# Fitting a minibinder to an aromatic patch on RecX

How does a small protein cover exposed aromatic rings while accommodating the charges around them? That was the problem posed by this largely helical site on the regulatory protein RecX, from the DPANN group.

The target sequence: MKPKSLLEIADFYRKLGYRGTRLREAIQQDEDYQDILKKRAIELKNKFKITPDEKKRYVLSLDDDYEILAKCKQLEKMNLTKEDTEFIEFIKTQLEFDYRKGMIDRVNQLLKKYGK

The starting binder, 66 residues long: SLEKRIEKAKEKIIKFTKELAADDPELIKNGTFSFTYKDGILYAKLTSPSGEVLMGPISLKLVDDN

Here is the predicted structure of the unmutated complex.
Amino acid sequence: MKPKSLLEIADFYRKLGYRGTRLREAIQQDEDYQDILKKRAIELKNKFKITPDEKKRYVLSLDDDYEILAKCKQLEKMNLTKEDTEFIEFIKTQLEFDYRKGMIDRVNQLLKKYGK
Amino acid sequence: SLEKRIEKAKEKIIKFTKELAADDPELIKNGTFSFTYKDGILYAKLTSPSGEVLMGPISLKLVDDN
Repeated sequence: MKPKSLLEIADFYRKLGYRGTRLREAIQQDEDYQDILKKRAIELKNKFKITPDEKKRYVLSLDDDYEILAKCKQLEKMNLTKEDTEFIEFIKTQLEFDYRKGMIDRVNQLLKKYGK
Repeated sequence: SLEKRIEKAKEKIIKFTKELAADDPELIKNGTFSFTYKDGILYAKLTSPSGEVLMGPISLKLVDDN
């Protein structure tokens, strides 16, 4: 039996009806998820220099949370329009809370706009 | 004026929320924005008809035009 992925574990809870805060609470208690996330979070933290302040500020309990933050930080290094800069800051404020539907797609669209 | 700055900030919050949730039409369709201004900060949330918070809290500081 192959090891479960972060996505497979989260999808297990989603199929049981877990959403938002309840999903994050269930994930927090899942030892397999936490073991995998711990290793992945170290990799992303080191690669993108996620600071202790950022870890405290943002809700980073799902794999996608780290990916969104990392892509926001990548975008901030680019020469963005004023509006796109403001939109990235808006997205980062929402990383302090639970809403995530489509958020990865929005940051990916911005990366594509700037040739990434 | 402060009133114009508040209205500009509301428009910005609404615009960015629609852009963020472009693939989530039920969020905008079902949600109502509510705004509260206090001490230079505009606070917002998006709630369902039943009062459930769909997205928020949102905050925007109004000092950019001064």

The binder's first helix lay across the target's Phe87 and Phe90, and its loops reached the target's Phe97 and Tyr99. All structures and binding effects here came from calculation, with nothing measured. Each variant was compared with the reference, the best design up to that point. Mutated residues always belonged to the binder, and their contact partners to the target.

## Phenylalanine 16 to leucine, leucine 20 to phenylalanine

Two residues of the first helix traded side chains. Phe16 had rested against Glu86, Phe87 and Phe90, and Leu20 against Phe87, Phe90, Tyr99, Met103 and Arg106. The swap was predicted to be severely damaging. No reliable binding mode emerged, suggesting that shape mattered as well as hydrophobicity.

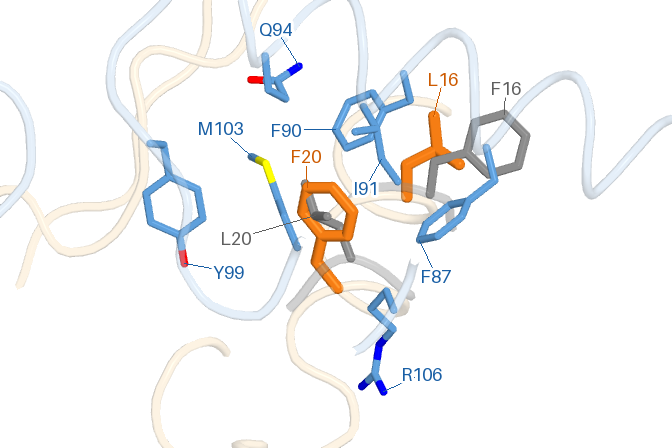
Leucine 20 to phenylalanine and phenylalanine 16 to leucine, with old side chains gray, new ones orange, and target residues, including Phe87 and Phe90, blue. These views use one predicted model apiece and draw its polar contacts as dashes; only those that persist from model to model count as bonds in the text.

## Lysine 15 to arginine, leucine 27 to phenylalanine

Lys15 had formed a salt bridge with Glu83, while Leu27, in the second helix, leaned on Tyr99. This variant came out behind in the prediction. Arg15 kept the bridge, but Phe27 only grazed Lys101, so the lost tyrosine contact seemed the likelier cost.

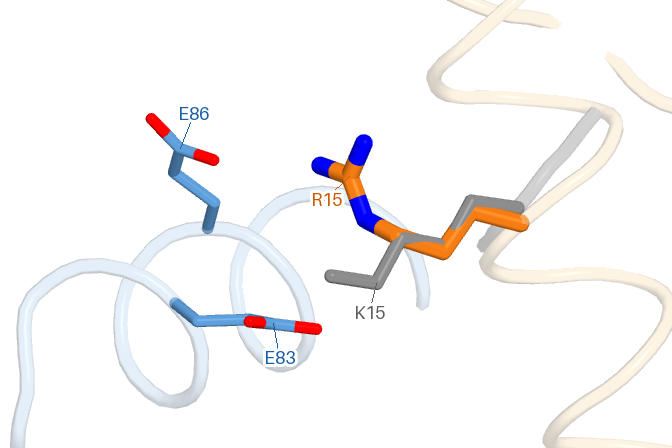
Lysine 15 to arginine, with the target's Glu83 and Glu86.

## Lysine 12 to tyrosine, phenylalanine 16 to aspartate

Lys12 had paired with Glu86, one helical turn from where Phe16 covered Phe87 and Phe90. The variant was far inferior by the score and could not be placed confidently. Removing a positive charge and adding a negative one near the target's Glu86 may have compounded the loss of the ring.

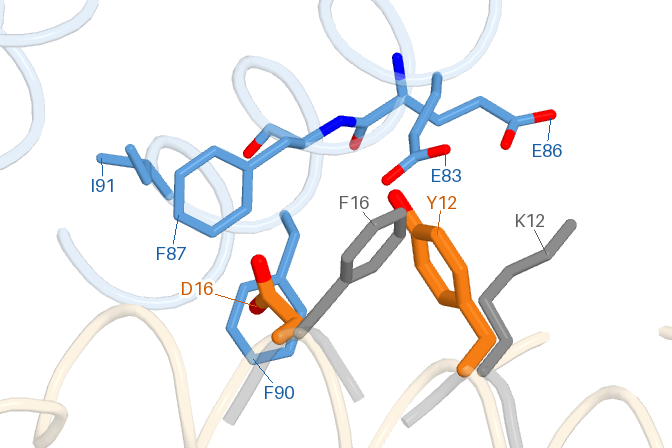
Phenylalanine 16 to aspartate and lysine 12 to tyrosine, overlaid on the earlier pose beside the target's Glu86, Phe87 and Phe90.

## Lysine 15 to tyrosine, leucine 20 to isoleucine

Lys15 had bridged to Glu83, and Leu20 had reached from the aromatic patch to Arg106. The mutations were predicted to be deleterious. Tyr15 merely brushed Glu83, and Ile20 kept the hydrophobic partners but lost Arg106. Either loss could have mattered.

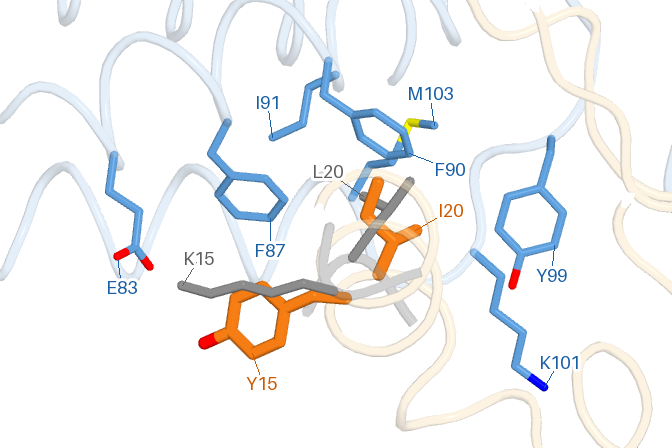
Leucine 20 to isoleucine and lysine 15 to tyrosine, with the target's Glu83, Phe87, Phe90 and Met103.

## Glutamate 19 to aspartate, methionine 55 to lysine

Glu19, in the first helix, had touched Phe87 near the like-charged Glu83, and the loop residue Met55 had met Tyr99. The variant came out far behind in the prediction. Both replacements kept those contacts, but the binder's Leu20 lost Tyr99 and its Asp23 lost a salt bridge to Arg106, so the harm may have been indirect.

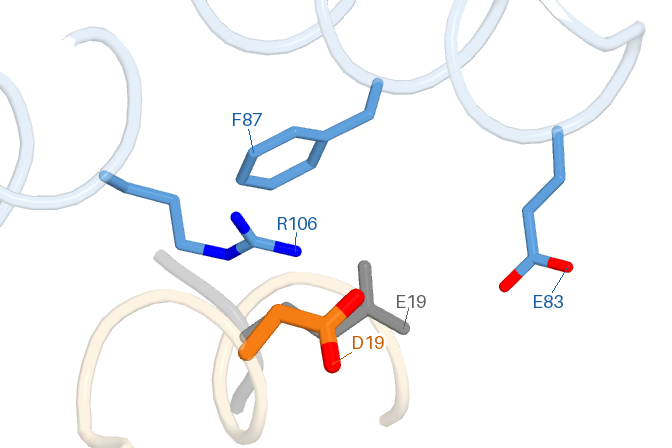
Glutamate 19 to aspartate, with the target's Glu83, Phe87 and Arg106.

## Phenylalanine 16 to arginine, aspartate 23 to tyrosine

Phe16 had covered the aromatic patch, while Asp23, in a loop, paired with Arg106 close to Asp105. The combination was predicted to be strongly deleterious, and no dependable complex was found. A charge against the rings and a missing salt bridge were both plausible causes.

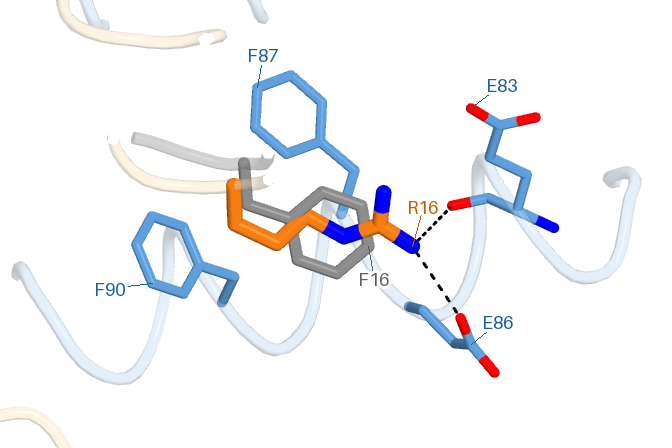
Phenylalanine 16 to arginine, with the target's Glu86, Phe87 and Phe90.

## Lysine 15 to aspartate, phenylalanine 16 to valine

Lys15 had complemented Glu83, next to Phe16 on the target's rings. This variant was much inferior by the score, its placement uncertain. The reversed charge probably repelled Glu83, while valine offered less surface for packing.

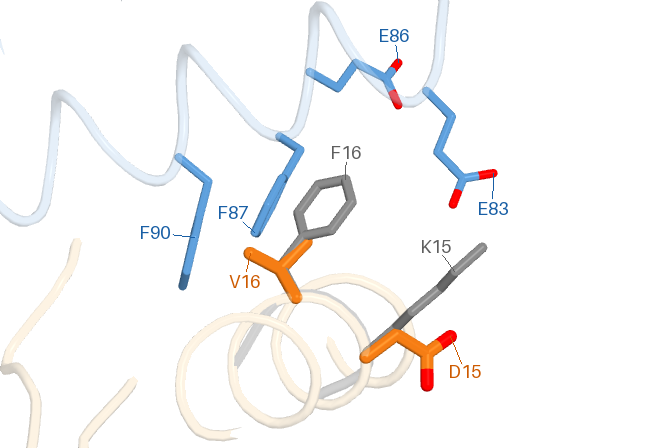
Phenylalanine 16 to valine and lysine 15 to aspartate, overlaid on the earlier pose near the target's Glu83, Phe87 and Phe90.

## Phenylalanine 16 to valine, aspartate 23 to glutamine

Valine again replaced Phe16 on the patch, now alongside a change to Asp23, the partner of Arg106. The pair was predicted to be damaging. Val16 still reached Phe87 and Phe90 but lost Glu86, and Gln23 only skimmed Gln109. Valine was thus compatible with a defined complex, though reduced packing and the lost bridge may each have hurt.

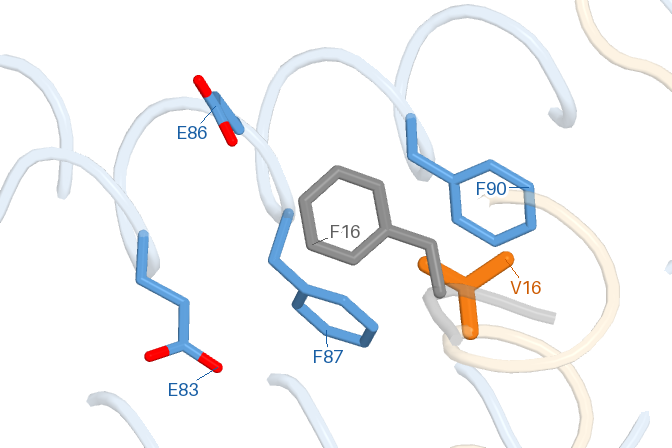
Phenylalanine 16 to valine, with the target's Glu86, Phe87 and Phe90.

## Phenylalanine 16 to alanine, leucine 20 to threonine

Both original side chains had pressed against Phe87 and Phe90. Their replacement was predicted to be highly damaging, leaving no trustworthy binding mode. Shrinking both presumably removed too much of the helix's nonpolar face.

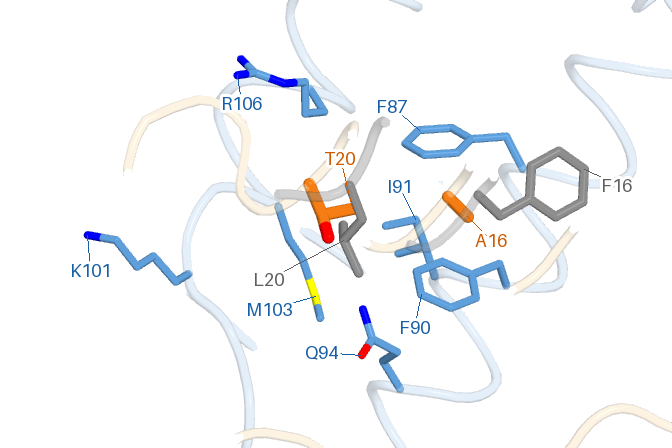
Leucine 20 to threonine and phenylalanine 16 to alanine, with the target's Phe87, Phe90 and Met103.

## Leucine 20 to arginine, alanine 22 to arginine

Leu20 had nestled among the target's rings and Met103, whereas Ala22, in the following loop, scarcely reached Arg106. The variant fell far behind in the prediction and had no convincing placement. Two new positive charges probably suited neither the hydrophobic patch nor the target's nearby Lys101 and Arg106.

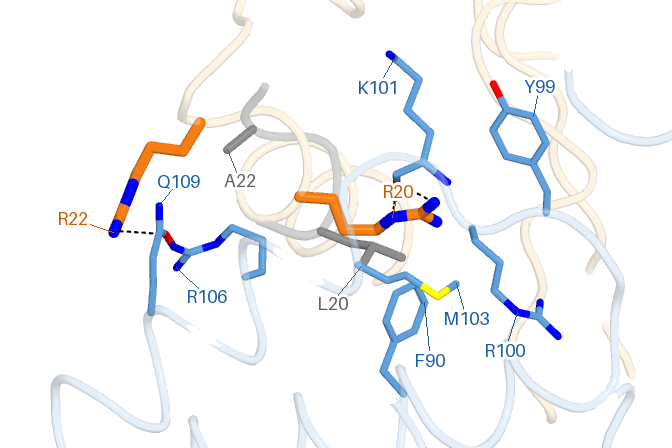
Leucine 20 to arginine and alanine 22 to arginine, with the target's Tyr99, Lys101, Met103 and Arg106.

## Aspartate 24 to asparagine, methionine 55 to glutamine

The loop residue Asp24 had hydrogen-bonded to Tyr99 and paired with Lys101, while Met55 lay against Tyr99. The variant was inferior by the score. Gln55 added a hydrogen bond to Tyr99, but Asn24 held no lasting contact, and the new bond apparently did not compensate.

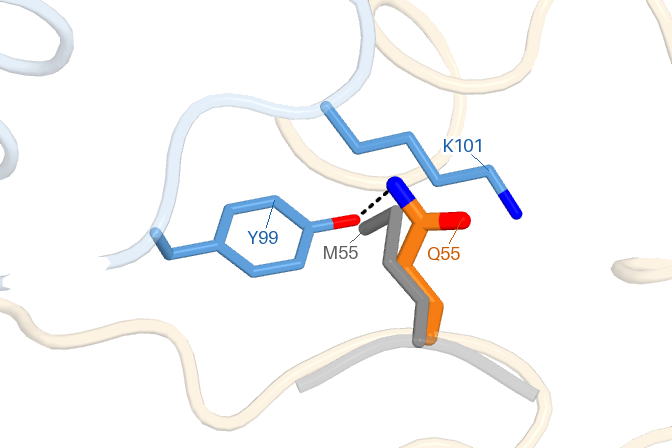
Methionine 55 to glutamine near the target's Tyr99 and Lys101, with the old binder overlaid on the new pose.

## Tyrosine 43 to phenylalanine, isoleucine 58 to leucine

Tyr43, on the second strand, had made no persistent target contact, and Ile58, on the third, had touched Phe90. The pair was predicted to be advantageous, and this variant became the reference. Phe43 met Phe97, Leu58 spanned Phe90 and Tyr99, and the binder's Ile13 gained contact with Phe90. Dropping a hydroxyl and moving a branch point probably let the strands cover the rings better, though neither mutation was tested alone.

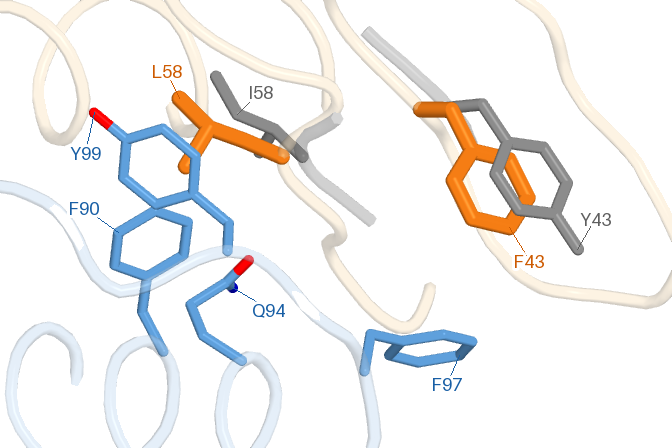
Isoleucine 58 to leucine and tyrosine 43 to phenylalanine near the target's Phe90, Phe97 and Tyr99, with the old binder overlaid on the new pose.

## Methionine 55 to arginine, leucine 58 to isoleucine

In the new reference, Met55 only grazed Tyr99, while Leu58 touched both Phe90 and Tyr99. Changing them was predicted to be strongly deleterious. Arg55 hydrogen-bonded to Tyr99 but sat near the positive Lys101. Ile58 lost Tyr99, and the binder's Ile13 lost Phe90. Repulsion and thinner packing may both have contributed.

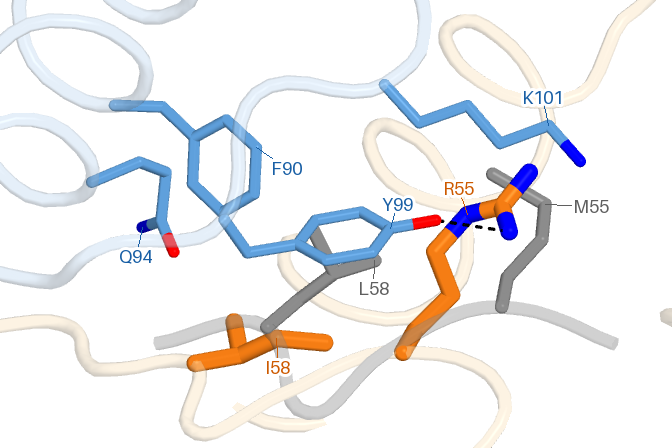
Leucine 58 to isoleucine and methionine 55 to arginine, with the target's Phe90, Tyr99 and Lys101.

## Glycine 56 to asparagine, leucine 58 to methionine

Gly56, in a loop, had lightly touched Tyr99, which Leu58 contacted along with Phe90. The variant came out far behind in the prediction. Asn56 hydrogen-bonded to Gln94 and the Tyr99 backbone and lay against Phe97 and Tyr99. However, the binder's Met58 and Leu20 both lost Tyr99, and its Ile13 lost Phe90. The added bonds seemed a poor trade for that packing.

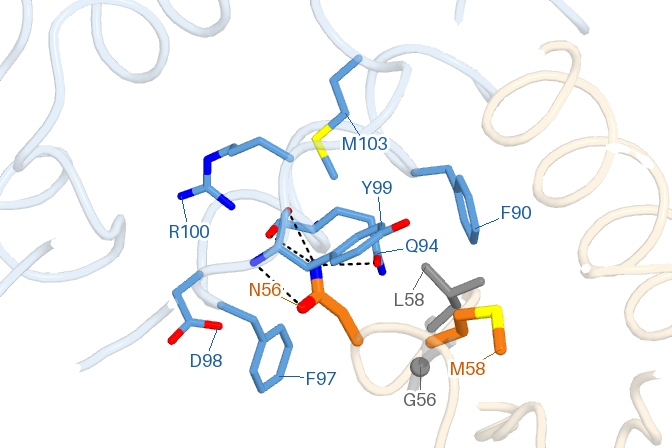
Glycine 56 to asparagine and leucine 58 to methionine near the target's Phe90, Gln94 and Tyr99, with the old binder overlaid on the new pose.

## Phenylalanine 16 to aspartate, methionine 55 to valine

Phe16 still rested on Glu86, Phe87 and Phe90, and Met55 hardly reached Tyr99. This variant was inferior by the score. Val55 settled against Tyr99, and this time Asp16 stayed against Phe87 and Phe90, where shielding a carboxylate from water was probably costly.

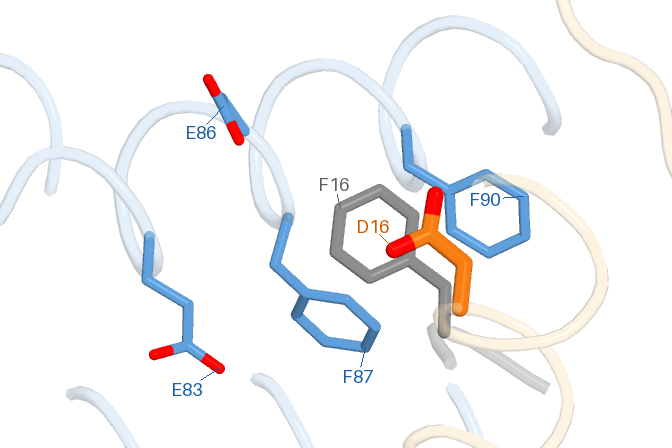
Phenylalanine 16 to aspartate, with the target's Glu86, Phe87 and Phe90.

## Glutamate 19 to arginine, serine 59 to proline

Glu19 had touched Phe87 near the acidic Glu83. Ser59, on the third strand, had contacted Phe97 and made a backbone hydrogen bond with Gln94. The mutations were predicted to be beneficial, and both were kept. Arg19 retained Phe87 and formed a salt bridge with Asp84. Pro59 preserved serine's contacts while adding packing against Thr93 and Gln94, and the binder's Leu60 reached Phe90. Better charge matching and a snugger strand were plausible reasons, but their shares could not be separated.

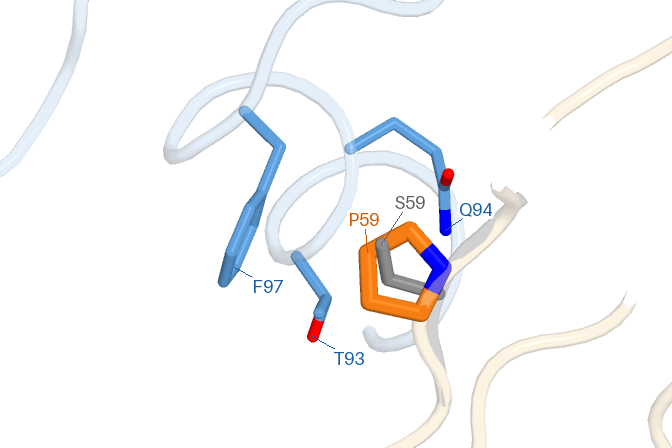
Serine 59 to proline, with the target's Thr93, Gln94 and Phe97.

## The resulting design and the target's preferences

That last variant was the best overall, far superior to the start by the score, with a confidently modelled interface. It carried glutamate 19 to arginine, tyrosine 43 to phenylalanine, isoleucine 58 to leucine and serine 59 to proline.

Its sequence: SLEKRIEKAKEKIIKFTKRLAADDPELIKNGTFSFTYKDGILFAKLTSPSGEVLMGPLPLKLVDDN

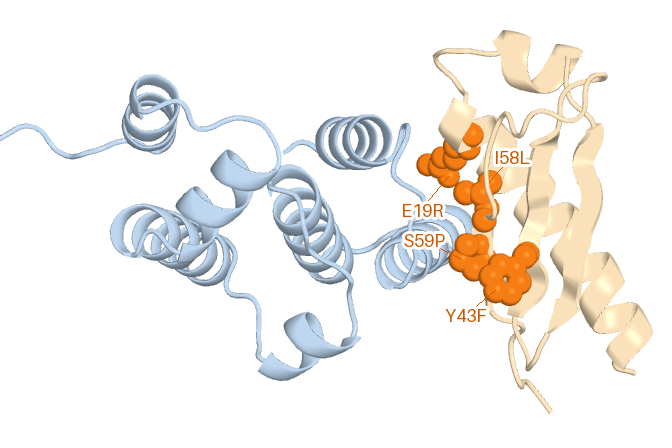
The final complex, with the target pale blue, the binder pale orange, and side chains differing from the start as orange spheres.

The predictions favored well-fitted nonpolar cover for the target's rings. The binder's Phe16 and Leu20 supplied it over Phe87 and Phe90, supported by its Ile13 and Leu60. Its Leu58 spanned Phe90 and Tyr99, and its Phe43 and Pro59 covered Phe97.

Around that center, they favored complementary charges: binder Lys12, Lys15 and Arg19 opposite the target's Glu86, Glu83 and Asp84, and binder Asp23 opposite Arg106.

Because mutations came in pairs, lessons about single positions remained inferences. Still, the predictions argued against smaller or charged residues at binder positions 16 and 20, reshaping its leucines at 20 and 58, placing like charges together, and gaining hydrogen bonds at the expense of packing against the rings.